# Mutations in a minibinder against a CRM domain-containing protein

The target was a CRM domain-containing protein from Methanomicrobiaceae.

Target sequence: MSRRELNKELNELKATVWIGKNGIGESTVEEIKRQIKDSGTIKIKWLRSTDVNPEDIADKTGSTLVQTRGRTMVLQKRKK

Starting binder sequence: NELIDRLDRIIEEFQKGRGRFGAEEAAEEILREARGLTREEERDLREMYEFLRRQIERYKREAEQ

Structure prediction before any mutation:
């Protein structure tokens, strides 16, 4: 799959997780893990004023960070 | 912006499984109260509302299974 084809697919993905003003808590980390197990790939969105570290979230959830764009990130299930 | 903060809280509570009754109505009130917002603020509110609507629909579908 080309980089352009991957970017198009990721851009069309709809966000299913929101990170709010209070940041990411344990319940949100567990929800991300659940969604990744179910769907394999998810998109996360946040408020522009929220301080978010995408690499930290990927590490905490055991997933791969495949894209960051504006106020969104895409996480993907890690291959064993 | 106070309206963005209120909608952010509604979404956070919805994701935690709290306040799911009336979440859509409360969000619609916020949109009706919006006055004098910048174009960016209006876009943020609309995107947040659309996100919440999608989660509400997902919750309803999962509950019906």
């Amino acid at each position: 799959m080309s980089r352009r084809e991957l970017n198009k697919e990721l851009n069309e993905l709809k966000a299913t997780v929101w990170i709010g003003k209070n940041g990411i808590g344990e319940s949100t980390v567990e929800e991300i893990k659940r969604q990744i197990k179910d769907s394999g790939t998810i998109k996360i969105k946040w408020l522009r004023s929220t301080d978010v570290n995408p690499e930290d979230i990927a590490d905490k959830t055991g997933s791969t960070l495949v894209q960051t764009r504006g106020r969104t990130m895409v996480l993907q299930k890690r291959k064993k | 912006n106070e309206l963005i903060d209120r909608l952010d809280r509604i979404i956070e509570e919805f994701q935690k499984g709290r306040g799911r009754f009336g979440a859509e109505e409360a969000a619609e009130e916020i949109l009706r109260e919006a006055r004098g917002l910048t174009r960016e603020e209006e876009r943020d509110l609309r995107e947040m509302y659309e996100f919440l609507r999608r989660q509400i629909e997902r919750y309803k579908r999962e509950a019906e299974q």

All structures and binding outcomes described here were predicted computationally, not measured.

## E40D

With E40D, in the binder's third helix, predicted affinity stayed about level with the starting design, which served as the reference. E40 had only grazed target R48, whereas aspartate lay against it and formed a salt bridge. This pairing brought no evident benefit, and the mutation was not kept.

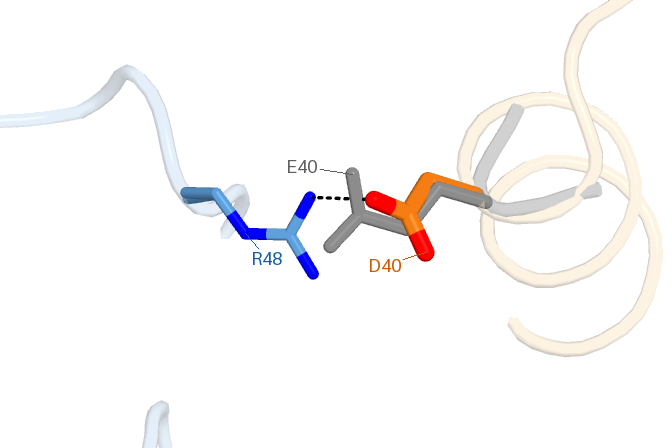
E40D beside target R48, with the old side chain in gray, the new in orange and the target in blue. Throughout, dashed lines are the polar contacts of just the one model drawn; the discussion ignores those that don't recur across predictions.

## D44Q and F51D

Combining D44Q and F51D in helix 3 decreased predicted affinity sharply. Binder D44 had formed salt bridges with target R48 and R71, while F51 had covered target A15, T16, V17 and W18. The variant could not be placed reliably on the target. Lost charge pairing, a carboxylate in place of a packed ring, or both could have been responsible.

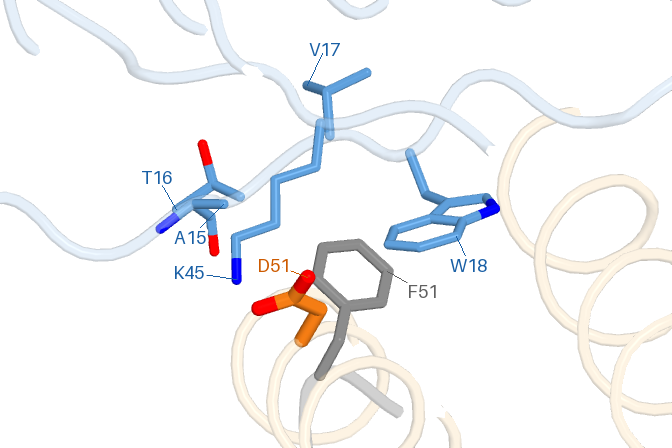
F51D with target A15, T16, V17, W18 and K45.

## M48Y and F51S

Predicted affinity was much lower with M48Y and F51S, and no dependable binding mode emerged. In helix 3, M48 had rested against target W18 and L47. Tyrosine may have crowded that site, and serine probably could not replace the ring of F51, but the effects were not separated.

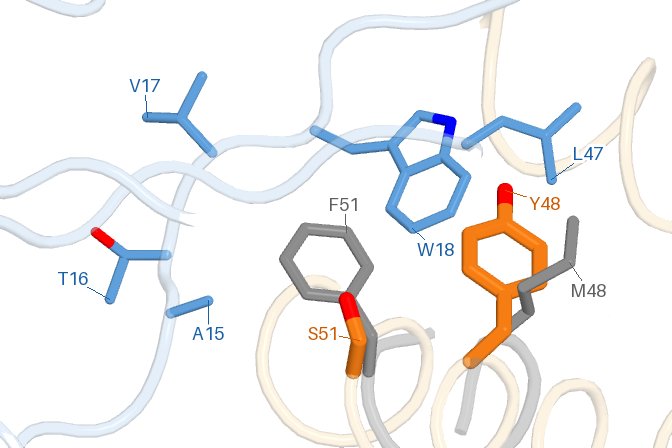
M48Y and F51S laid onto the reference pose, with target A15, T16, V17, W18 and L47.

## E40K

The charge reversal E40K left predicted affinity essentially unchanged. Glutamate's marginal contact with target R48 gave way to a lysine with no persistent partner, suggesting that this position contributed little.

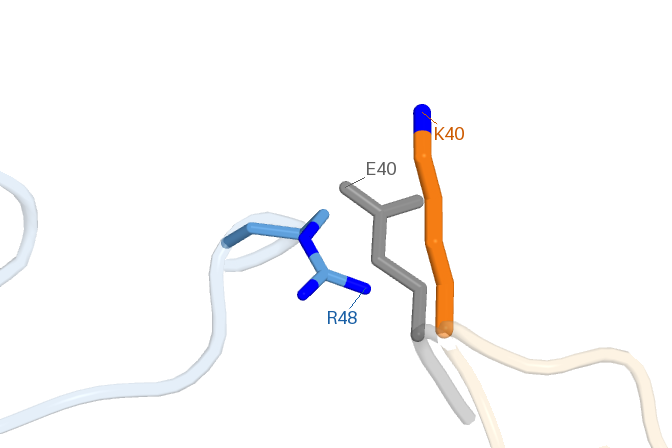
E40K with target R48.

## D8L and E40L

A large decrease in predicted affinity followed D8L and E40L, and the binder's placement became uncertain. In helix 1, D8 had touched target G20 and hydrogen-bonded to target W18 and the K21 backbone. A leucine side chain cannot form such bonds. Given the earlier tolerance at binder position 40, D8L was the likelier cause, although it was not tested alone.

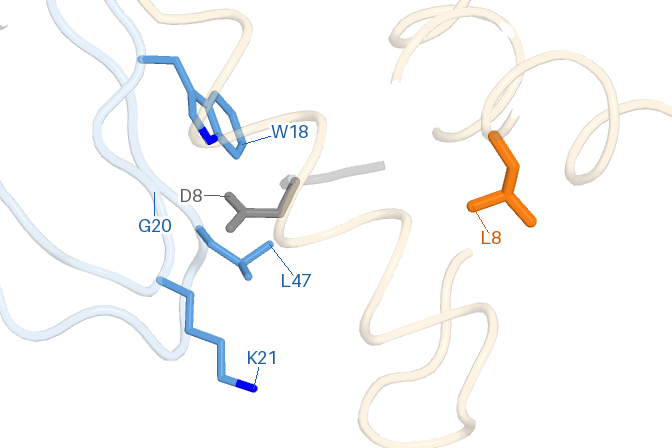
D8L laid onto the reference pose, with target W18, G20, K21 and L47.

## Q15I

On its own, Q15I in helix 1 gave far lower predicted affinity. Glutamine had both leaned against target W18 and hydrogen-bonded to its backbone; isoleucine yielded no reliable complex. Hydrophobic bulk apparently could not substitute for an amide able to engage the target's strand.

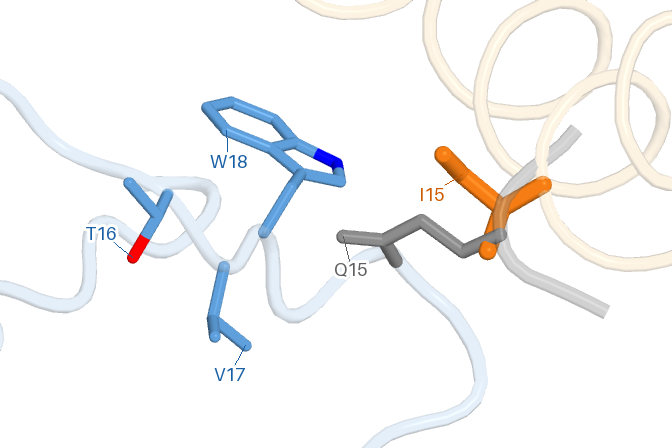
Q15I with target T16, V17 and W18.

## I11G

Predicted affinity decreased steeply with I11G, also in helix 1. Isoleucine had packed against target W18, and with glycine the binder's position was unresolved. The mutation removed a hydrophobic contact and may also have destabilized the helix.

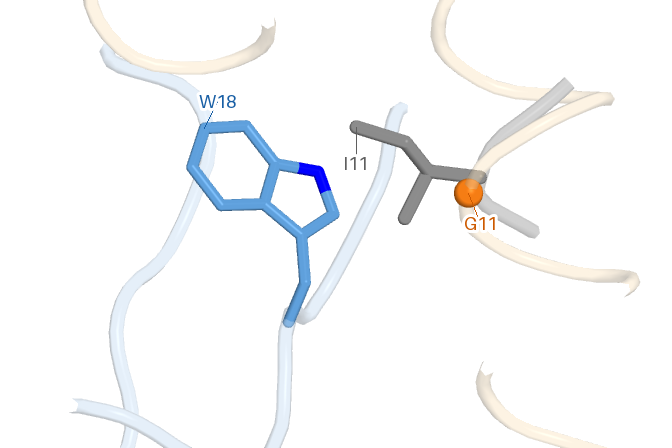
I11G with target W18.

## D8Q and F51M

The variant carrying D8Q and F51M had lower predicted affinity. Binder Q8 kept the interactions with target W18 and G20 but lost the hydrogen bond to the K21 backbone. M51 still reached target T16, V17 and W18, but not A15. Binder I11 and Q15 also stopped packing against target W18, as did E12 against target G20, suggesting that the pair loosened the wider interface.

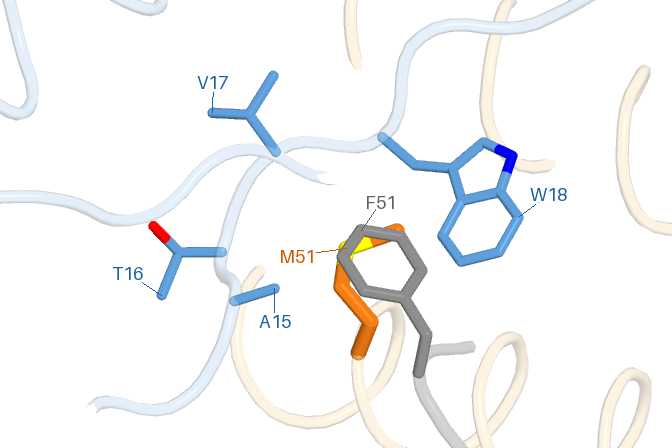
F51M with target A15, T16, V17 and W18.

## Q55R

With Q55R in helix 3, predicted affinity increased, and this variant replaced the starting design as the reference. Glutamine had only brushed target A15 and T16, whereas the longer arginine settled against T16. This added packing plausibly outweighed the accompanying loss of contact between binder E12 and target G20.

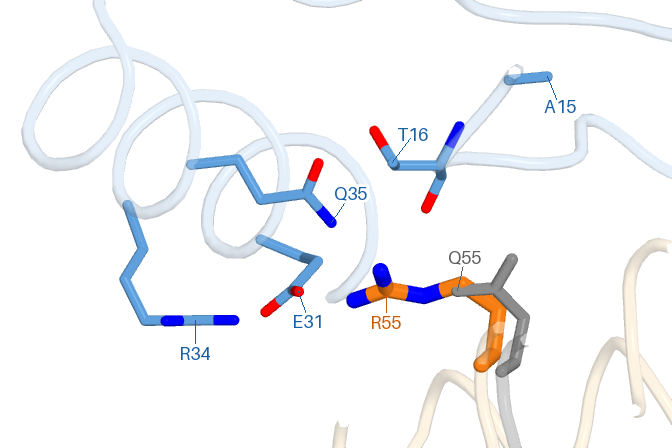
Q55R with target A15, T16, E31, R34 and Q35.

## E40D and E47D

Adding E40D and E47D to the new reference made little difference to predicted affinity. In this background, binder E40 already formed a salt bridge with target R48, which D40 preserved. Further along helix 3, D47 retained the bridges to target K45 and R71 and also packed against K45. The shorter acids thus seemed sufficient, but neither was carried forward.

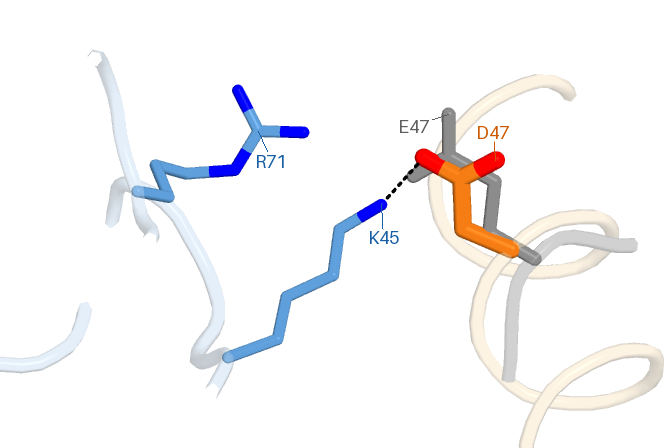
E47D with target K45 and R71.

## E12D and E47Q

Predicted affinity held roughly steady with E12D and E47Q. In helix 1, the hydrogen bond from E12 to target N22 dwindled to a glancing contact. Binder Q47 lay against target K45, without the former salt bridges to K45 and R71. These polar interactions therefore appeared dispensable.

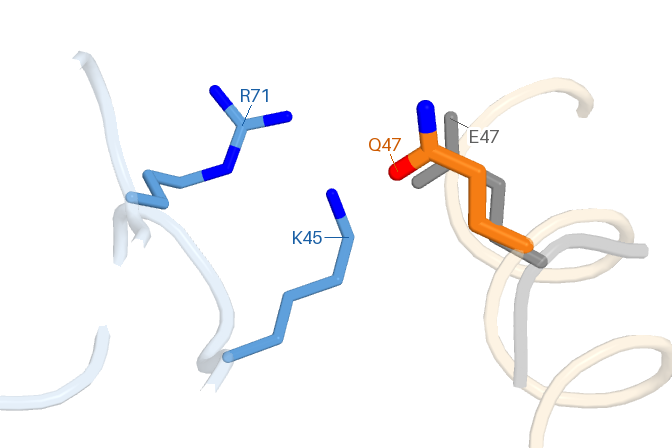
E47Q with target K45 and R71.

## E12A and F51Y

Together, E12A and F51Y produced no appreciable change in predicted affinity. Alanine gave up the hydrogen bond to target N22. Tyrosine preserved the ring's contacts and added hydrogen bonds to the backbone of target T16 and W18. Elsewhere, binder D8 gained packing against target K21, while Q15 lost its packing against target W18. Gains and losses may have cancelled, or each may have been small.

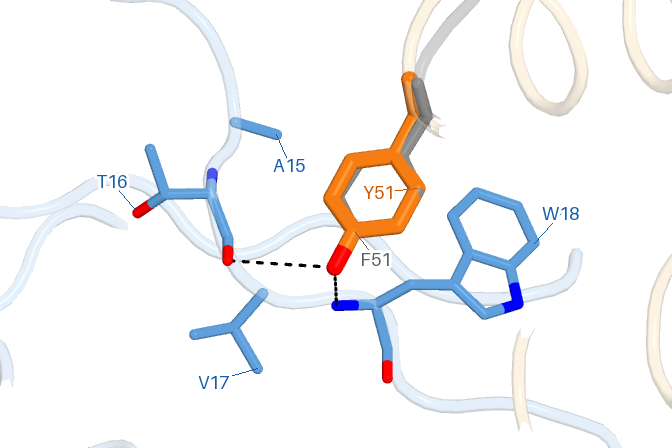
F51Y with target A15, T16, V17 and W18.

## R43E

Predicted affinity was higher with R43E in helix 3, which joined Q55R in the reference. Binder R43 had held a positive charge close to target R48. Because the glutamate made only slight contact with R48, the gain probably reflected relief of repulsion and a more complementary local charge.

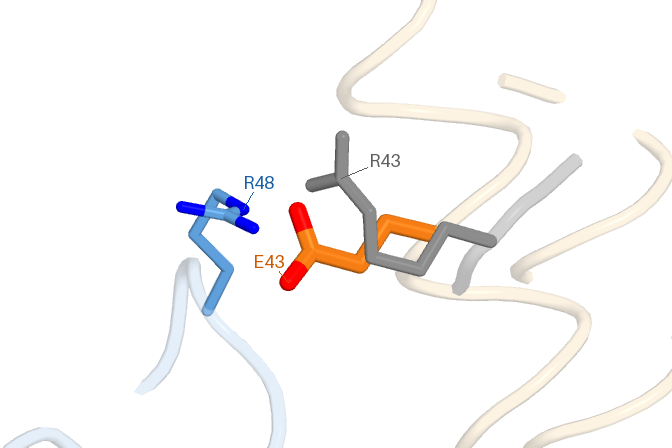
R43E with target R48.

## Q15W

The Q15W variant had much lower predicted affinity than the updated reference. Tryptophan contacted target E31, abandoning glutamine's packing and backbone hydrogen bond at target W18. Target L47 also lost contact with binder M48 and gained it with I4, hinting at a shifted binder. As with isoleucine, loss of the amide offered a plausible explanation.

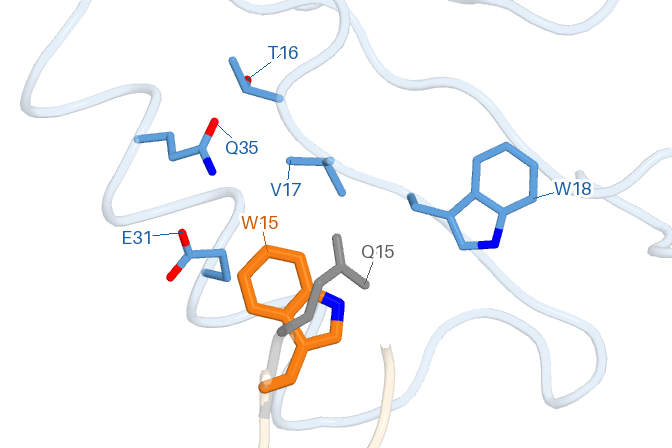
Q15W with target T16, V17, W18, E31 and Q35.

## D8Q

Introduced alone, D8Q greatly decreased predicted affinity. Glutamine still touched target G20 but lacked aspartate's hydrogen bonds to target W18 and the K21 backbone. Binder E40 also lost packing against target R48, while D44 gained it against target L47. Glutamine had kept the W18 bond when paired with F51M in an earlier background, but missed the K21 backbone both times, suggesting that this site suited aspartate's short reach and charge.

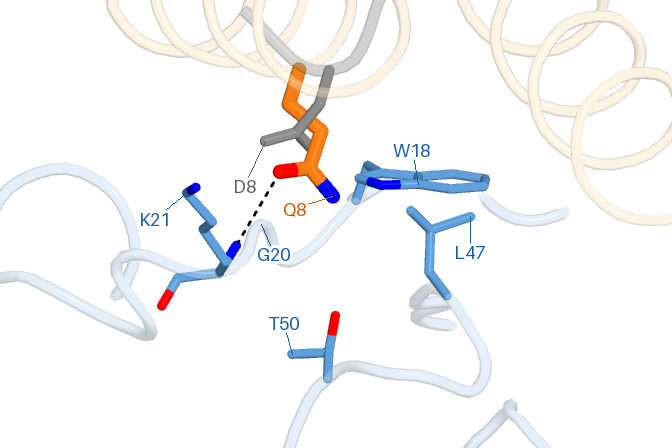
D8Q with target W18, G20, K21, L47 and T50.

## G22E and E64A

Pairing G22E in helix 2 with E64A in helix 3 increased predicted affinity, and both entered the reference. Neither position had a lasting target contact before or after, so the contacts did not explain the gain. Replacing a helical glycine or introducing alanine might have stabilized the binder, but neither mutation was examined separately.

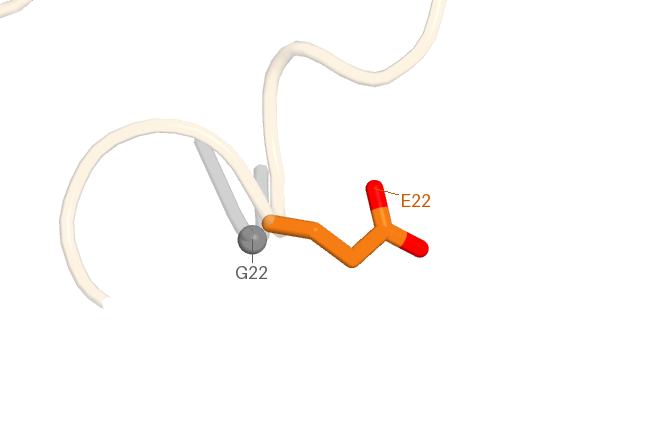
G22E, with no target residue near enough to be drawn.

## The resulting design

The best design combined G22E, R43E, Q55R and E64A. Its predicted affinity was far higher than that of the starting binder, and its interface was modelled with confidence.

Final binder sequence: NELIDRLDRIIEEFQKGRGRFEAEEAAEEILREARGLTREEEEDLREMYEFLRRRIERYKREAAQ

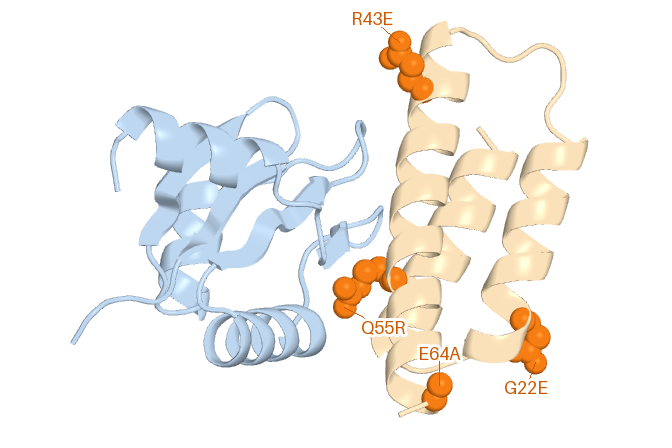
The final complex, with the target in pale blue, the binder in pale orange and the mutated side chains as orange spheres.

The predictions favored a binder built around target W18 and its neighbors. On binder helix 1, this meant aspartate at position 8 and glutamine at 15 for hydrogen bonding, with a hydrophobic side chain such as isoleucine at 11. On helix 3, they favored an aromatic ring at 51, either phenylalanine or tyrosine, and arginine at 55 against target T16. Retaining binder M48 and D44 also appeared prudent, although these, like F51, were changed only alongside another mutation.

Near target R48, the predictions preferred glutamate to arginine at binder position 43, while positions 12, 40 and 47 tolerated the loss of polar contacts. Away from the interface, they favored binder E22 and A64 as a pair. They argued against replacing D8, putting bulky hydrophobic residues at 15 or glycine at 11, and exchanging the ring at 51 for a small polar or charged side chain.